# Antibody swaps against a Formosa DUF4123 protein

The target was a DUF4123 domain-containing protein from Formosa, possibly a single domain of it.

Target sequence: METTIQRLQLHTQNEILVLNEPEQFAELTNNLNCSIIGSLLKTSSVSCAVLFVTTKQDLFNQMITLFPKLTDDSILWIAYPKQTSKSYILELYNHEAWEEIKDYSLQPVRKIELLDRWNALRFRKIEYLKN

Starting antibody Fv: VH: EVKLHQSGAELVNPGASVKISCKAPGYNVNYDYTEWVKQRPGHGLEWIGEIHPGIDDINYNEKFKDKATFTADTSSNTAYMQLSSLTSDDSAVYYCAKYKPLYWGQGTTVTVSS VL: DIELTQSPSSMYASLGERVTITCKASQDVENYINWFQQKPGKSPKTLIYHASKLKDGVPSRFSGSGSGQDYSLIISSLEFEDMGIYYCLQLYTDLSTFGGGTKLELK

The predicted pose of the binder on its target:
């Protein structure tokens, strides 16, 4: 049985950006031998991120800043509460939805359940996906 | 503007099954939802459900949960809907669509003989 | 499930007339509403997505508005080619639902 950290592929990372996480998640990451960064202002390059979101506006504001900082083939997870819509998160790959990000082609590649009350979607840049 | 191609019309006997295909060149079935929609003659549109094979996310309208089954074949880049235990109420045009939906297939007419 | 109620179910309108079709959701759907036009014997065609965004290639006389539970499709000046049936669809939840449709006929 894979642990939460293994399912998110975090156990191999040297540095992880984590935003808006619940305390339960922070407790999981406290035991990792890696750097945990809690602010986009504290890094210029992101190879691994886990974003907890509850509103469309918060996701949009963070992604505008995050997109230019994503390294090639980064690990990007967006977690959202089970009782809320995921439709605004799926706009990350809808070319006709967000004018500001229409040139960034992210595809959802995995969905997992997280911390009992959350779902998480993993996104990858389309150029790193097999046809 | 329609880039999704569906399999051709079906005339079938009651109690049989039918499998409808949905394909588009340049469209990777693993990276997007495929939506399925029913329309009986003289009736409105009914959402049957959706499948995203790459993330294993499948959602059915409860009305169709025992009628429709979604699959996909990555090697042929094709999404499928199978309709089982056909009755005259299943006679309809069936559409596939992309991105809830922004793009539509041409439709597949299924006629269940009386 | 989220119910969508379209009004009117059918209507007659004259060429050049401003037409408004409404779609009321049973809960807030946060602008996750698409609008479609369907002509007899044809596949549906997407006109408006995300409540107010015009799909590329759709004439500018079409527009969408609304928020929360109340949404509208507007045709600013009706043309003959606009005859058909119009549907709304909510995409807010994993279980999408269509409105009942609005048939638009020339007066």
């Amino acid at each position: 049985m894979e642990t939460t950290i293994q399912r998110l592929q975090l156990h191999t990372q040297n540095e992880i950006l984590v935003l808006n996480e619940p305390e339960q998640f922070a407790e999981l990451t406290n035991n990792l031998n890696c750097s945990i960064i809690g602010s986009l202002l504290k890094t210029s390059s992101v190879s691994c991120a886990v974003l907890f979101v509850t509103t469309k506006q918060d996701l949009f504001n963070q992604m505008i800043t995050l997109f230019p900082k994503l390294t090639d083939d980064s690990i990007l997870w967006i977690a959202y509460p089970k009782q809320t819509s995921k439709s605004y998160i799926l706009e990350l790959y809808n070319h006709e939805a967000w004018e500001e990000i229409k040139d960034y082609s992210l595809q959802p590649v995995r969905k997992i359940e997280l911390l009992d009350r959350w779902n998480a979607l993993r996104f990858r840049k389309i150029e790193y996906l097999k046809n | 503007e329609v880039k999704l191609h569906q399999s051709g019309a079906e005339l079938v006997n009651p109690g049989a099954s039918v499998k409808i295909s949905c394909k588009a060149p340049g469209y990777n079935v693993n990276y997007d939802y495929t939506e399925w929609v029913k329309q009986r003659p003289g009736h409105g549109l009914e959402w049957i459900g959706e499948i995203h094979p790459g993330i294993d996310d499948i959602n059915y309208n409860e009305k169709f949960k025992d009628k429709a089954t979604f699959t996909a074949d990555t090697s042929s880049n094709t999404a499928y809907m199978q309709l089982s235990s056909l009755t005259s109420d299943d006679s309809a045009v069936y559409y596939c669509a992309k991105y809830k939906p922004l793009y539509w297939g041409q439709g597949t007419t299924v006629t269940v003989s009386s | 499930d989220i119910e969508l109620t379209q009004s009117p179910s059918s209507m007659y309108a004259s060429l050049g007339e401003r037409v408004t079709i409404t779609c009321k959701a049973s809960q807030d759907v946060e602008n996750y509403i698409n609008w479609f036009q369907q002509k007899p014997g044809k596949s549906p065609k997407t006109l408006i997505y995300h409540a107010s965004k015009l799909k590329d290639g759709v004439p500018s006389r079409f527009s969408g508005s609304g928020s929360g539970q109340d949404y509208s499709l507007i045709i600013s000046s009706l043309e003959f080619e606009d005859m058909g049936i119009y549907y709304c669809l909510q995409l807010y939840t994993d279980l999408s639902t269509f409105g009942g449709g609005t048939k638009l006929e020339l007066k």

The site combined a helical stretch, including K86, S87, L90 and Y93, with a strand running from Q107 to K111. Binder residues carry HC (heavy chain) or LC (light chain) and are numbered sequentially along each chain; unprefixed residues are the target's. All structures and changes in binding were computed, and none was measured.

## HC H to S at position 52, LC Y to K at position 49

HC H52 in CDR-H2 grazed P108, and framework residue LC Y49 rested against E96. This candidate was predicted to be very harmful. No reliable pose emerged, so any pairing of the lysine with E96 went unconfirmed.

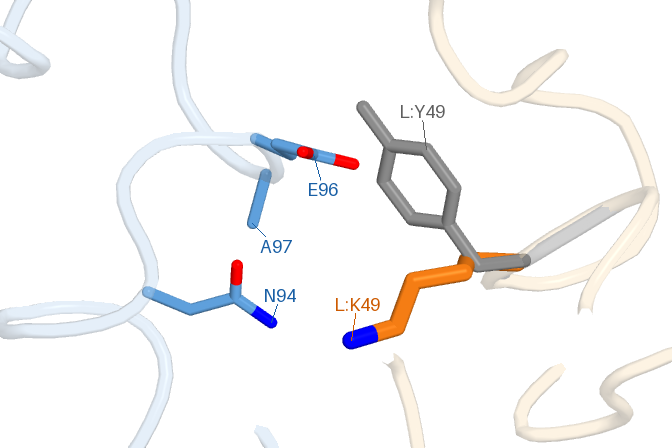
LC Y to K at position 49, overlaid on the earlier pose near N94 and E96, with the old side chain gray, the new orange and the target blue. Only one of the repeated predictions is pictured each time, with dashes for its possible hydrogen bonds; the discussion ignores those that don't recur across predictions.

## LC Y to S at position 32, LC Y to N at position 49

LC Y32 in CDR-L1 lay against S87 and E91, hydrogen-bonding to E91 and the Y88 backbone; LC Y49 met E96. The prediction was of substantial harm. The complex could not be placed confidently, perhaps because small polar residues covered less surface than the rings.

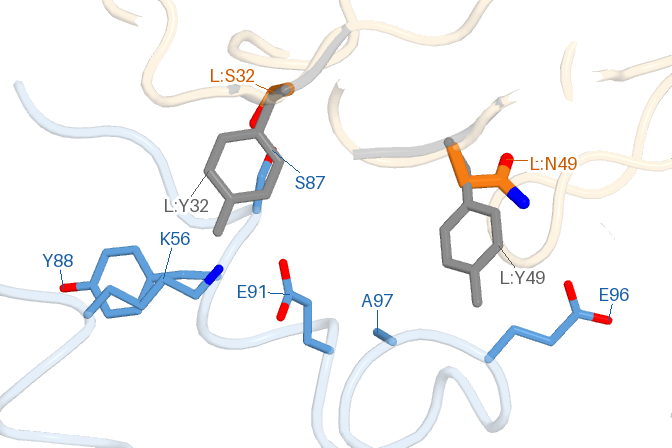
Both LC tyrosine swaps, overlaid on the earlier pose near S87, E91 and E96.

## HC Y to F at position 33, HC H to F at position 52

HC Y33 in CDR-H1 sat against L90, while HC H52 only brushed P108. Together, the swaps were predicted to be very helpful, and the candidate became the best design so far.

HC F33 contacted K86 as well as L90, HC F52 settled against Y93 and P108, and HC Y31 gained a backbone hydrogen bond with Q107. Less polar rings probably suited this largely hydrophobic patch, though neither swap could be credited alone.

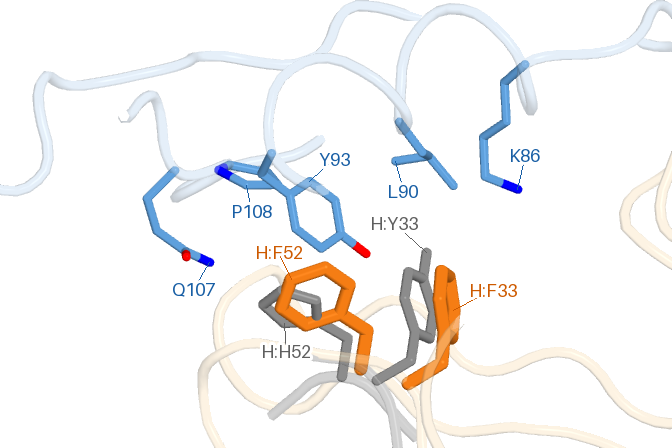
The HC swaps to F at positions 33 and 52, with K86, L90, Y93 and P108.

## HC D to Y at position 57, LC D to P at position 56

HC D57 in CDR-H2 formed salt bridges with K86 and K111; LC D56 in CDR-L2 sat near the like-charged E96. The pair was predicted to be strongly harmful. No dependable pose resulted, and losing the bridges may have outweighed any relief from repulsion.

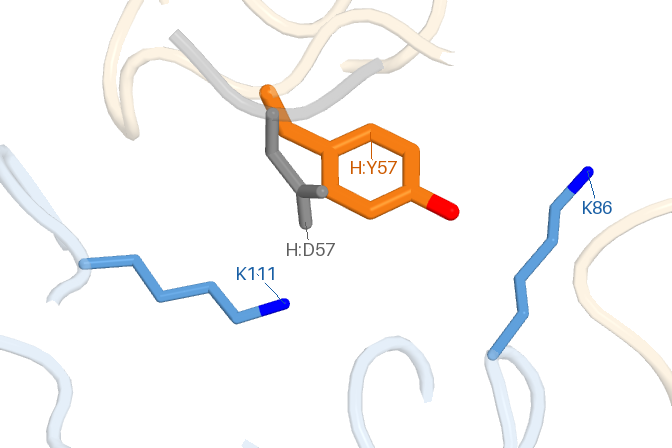
HC D to Y at position 57, beside K86 and K111.

## LC Y to V at position 32, LC Y to S at position 92

LC Y32 retained its hydrogen bonds and leaned on S87, Y88 and E91. LC Y92 in CDR-L3 touched S85 and bonded to it through its backbone. Modelling marked this candidate as highly harmful. Its placement was uncertain, possibly because neither short replacement matched tyrosine's reach.

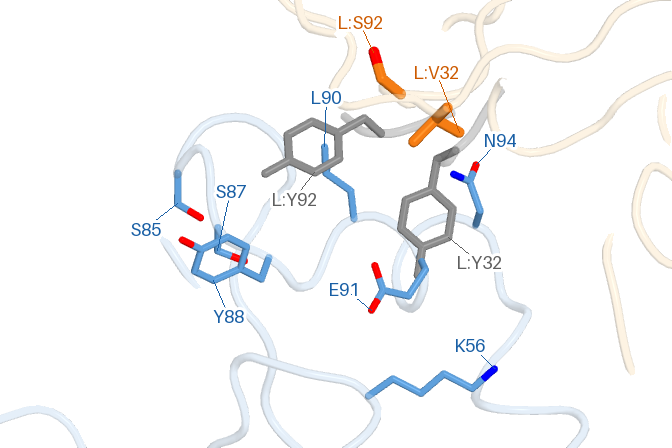
The LC swaps at positions 32 and 92, with S85, S87, Y88 and E91.

## HC K to Y at position 100, LC D to W at position 94

HC K100 in CDR-H3 skimmed S87 and L90, and LC D94 in CDR-L3 made a salt bridge with K86. Considerable harm was predicted. No trustworthy complex emerged; the lost charge pairing or the added bulk could have been responsible.

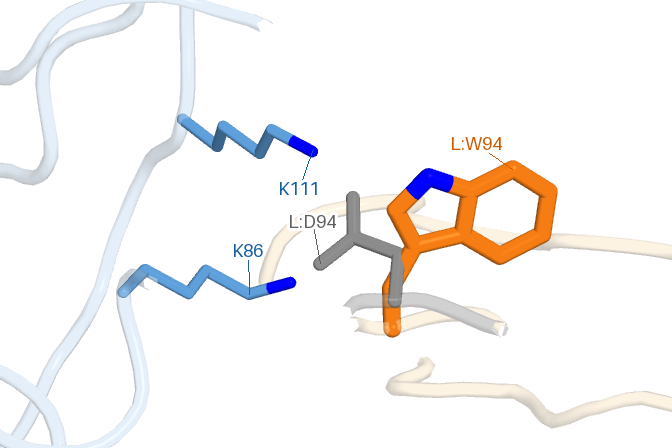
LC D to W at position 94, overlaid on the earlier pose near K86 and K111.

## HC D to W at position 32, HC I to L at position 55

HC D32 in CDR-H1 touched and hydrogen-bonded to Y93. HC I55 in CDR-H2 lay along the strand from P108 to K111. These swaps were predicted to be very harmful.

The pose shifted: HC W32 met Y93 without the hydrogen bond, and HC L55 no longer reached K111. HC Y31 lost its bond to Q107, and LC Y32 left E91 while gaining S85. A new salt bridge from HC E50 to K86 apparently did not compensate.

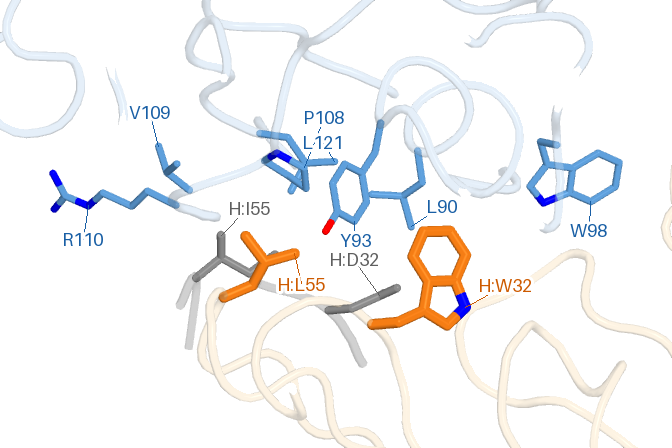
The HC swaps at positions 32 and 55, with Y93, P108, V109 and R110.

## HC D to I at position 32, HC I to L at position 55

The original residues again engaged Y93 and the strand, respectively. This combination, too, was expected to be severely harmful, and gave no credible pose. Isoleucine could not supply aspartate's hydrogen bond, but the leucine shared with the previous candidate was equally suspect.

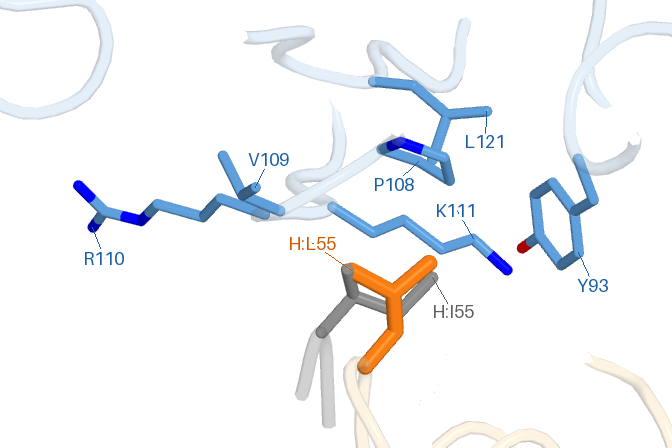
HC I to L at position 55, beside P108 to K111.

## HC F to M at position 52, LC D to Y at position 56

HC F52 spanned Y93 and P108, and LC D56 lay near E96. The computed effect was distinctly harmful, by a wide margin. The binding geometry was unresolved; flexible methionine may have been a poor substitute for a flat ring.

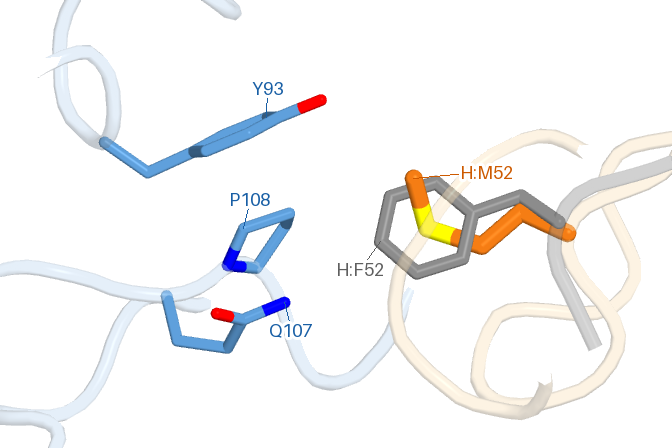
HC F to M at position 52, with Y93, Q107 and P108.

## HC I to F at position 55, LC L to S at position 91

HC I55 covered the strand, while LC L91 in CDR-L3 hydrogen-bonded to S87 through its backbone. The candidate was predicted to be highly harmful and had no convincing pose. Serine could in principle have kept that bond, so altered side-chain fit at either position seemed likelier to blame.

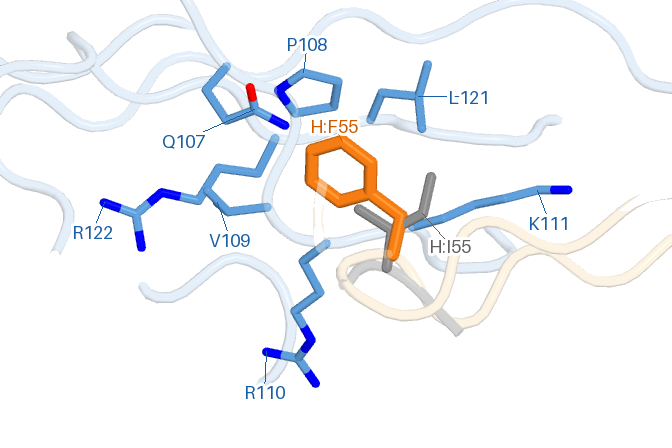
HC I to F at position 55, overlaid on the earlier pose near P108 to K111.

## HC F to V at position 52, HC I to M at position 55

Both original CDR-H2 residues touched P108, with HC F52 extending to Y93 and HC I55 along the strand. Replacing them was predicted to do great harm. The arrangement was uncertain despite both replacements being hydrophobic, suggesting that shape also mattered.

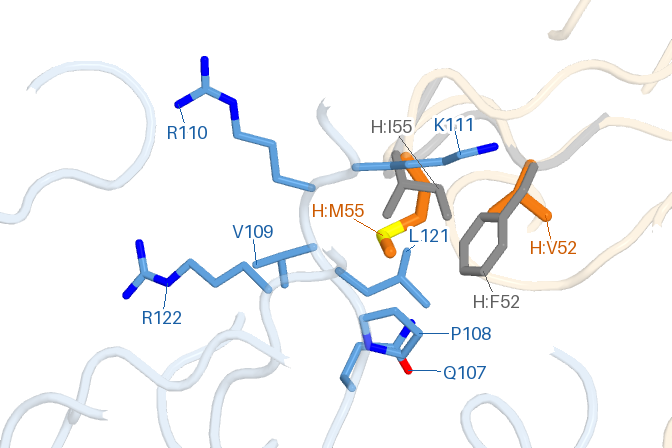
The HC swaps at positions 52 and 55, overlaid on the earlier pose near Q107 to K111.

## HC F to D at position 33, LC D to N at position 56

HC F33 pressed against K86 and L90, and LC D56 neighboured E96. Binding was predicted to suffer badly. No reliable structure showed the new aspartate pairing with K86, and a charge beside L90 may have been costly.

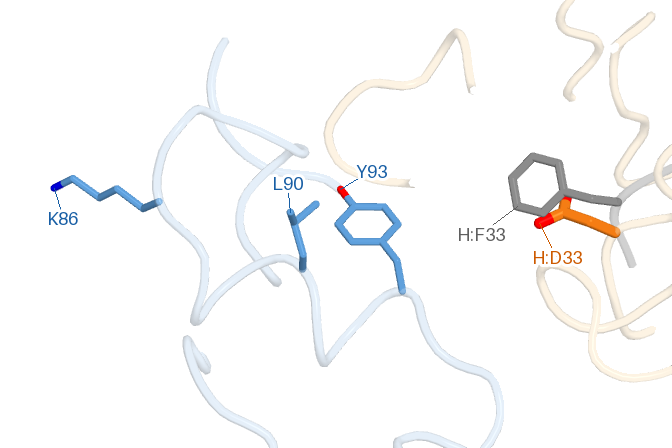
HC F to D at position 33, with K86, L90 and Y93.

## HC F to Y at position 33, HC F to I at position 52

Between them, the phenylalanines covered K86, L90, Y93 and P108. The change was predicted to be very harmful, with no clear pose. Since the starting design had accommodated HC Y33, losing the ring at HC position 52 was the likelier cause.

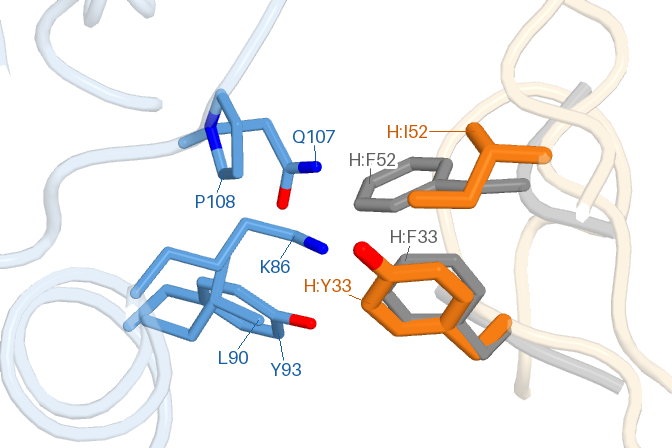
The HC swaps at positions 33 and 52, overlaid on the earlier pose near K86, L90, Y93 and P108.

## HC Y to L at position 99, HC K to Q at position 100

In CDR-H3, HC Y99 had touched Y93 at the start but now lacked a consistent partner, and HC K100 just reached S87 and L90. These swaps were predicted to be helpful, making this the best design so far.

In a shifted pose, HC L99 met K86 and HC Q100 lay against L90 and Y93. Salt bridges formed from HC E50 to K86 and LC E30 to K56, which LC Y32 also touched. HC D57 lost its K86 bridge, while the hydrogen bonds from HC D32 to Y93 and LC Y32 to Y88 disappeared. Removing a positive charge near K86 may have helped, although the swaps were not separated.

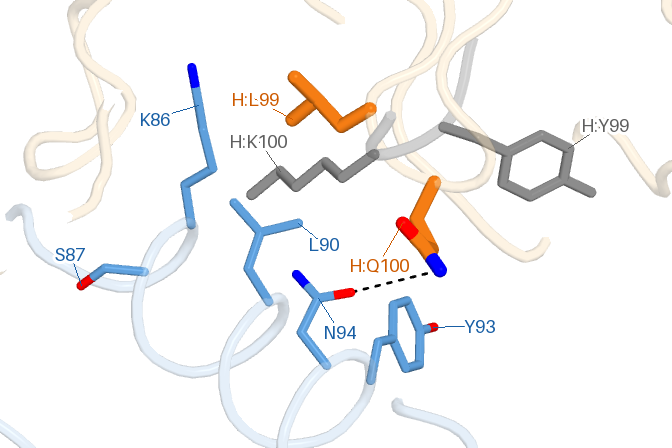
The HC swaps at positions 99 and 100, with K86, L90 and Y93.

## HC L to D at position 99, LC Y to Q at position 32

HC L99 rested on K86. LC Y32 contacted K56, S87 and L90, hydrogen-bonding to E91 and the S87 backbone. This candidate was predicted to be strongly harmful and could not be positioned reliably. Polar replacements probably sacrificed useful nonpolar contact.

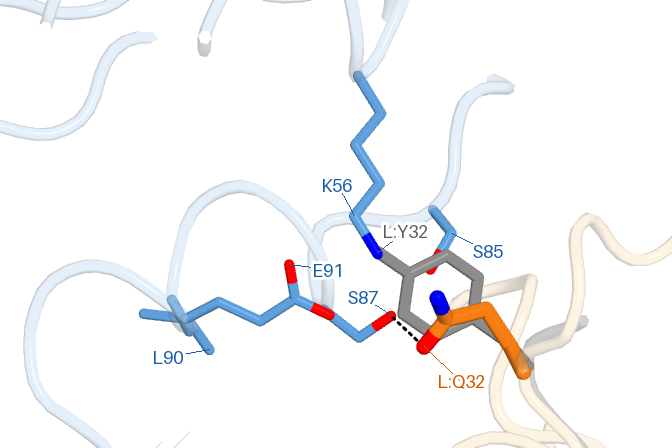
LC Y to Q at position 32, with K56, S87, L90 and E91.

## The resulting design and the target's preferences

The overall best carried HC F33, HC F52, HC L99 and HC Q100. It had a confidently modelled interface and was predicted to bind far better than the start.

Final sequence: VH: EVKLHQSGAELVNPGASVKISCKAPGYNVNYDFTEWVKQRPGHGLEWIGEIFPGIDDINYNEKFKDKATFTADTSSNTAYMQLSSLTSDDSAVYYCAKLQPLYWGQGTTVTVSS VL: DIELTQSPSSMYASLGERVTITCKASQDVENYINWFQQKPGKSPKTLIYHASKLKDGVPSRFSGSGSGQDYSLIISSLEFEDMGIYYCLQLYTDLSTFGGGTKLELK

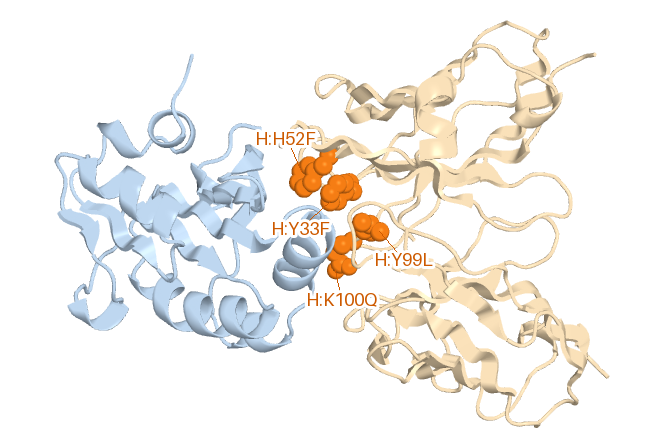
The final complex, with the target pale blue, the binder pale orange and the changed side chains as orange spheres.

The predictions favored nonpolar rings at HC positions 33 and 52, finally against K86, I89 and P108, and isoleucine at HC position 55 along the strand. They favored leucine and neutral glutamine at HC positions 99 and 100, facing K86, L90 and Y93. Acidic HC E50, HC D57 and LC E30 paired with K86, K111 and K56, respectively. Tyrosines supplied surface and hydrogen bonds: HC Y31 around Q107, and LC Y32 around S87 and E91. LC Y92, LC D94 and LC S96 bonded to the stretch from Q83 to S87.

The predictions argued against removing interface rings other than HC Y99, replacing HC I55, exchanging contacting aspartates for hydrophobic residues, or introducing acids at HC positions 33 and 99. Because every candidate carried two swaps, these preferences were inferences about each position.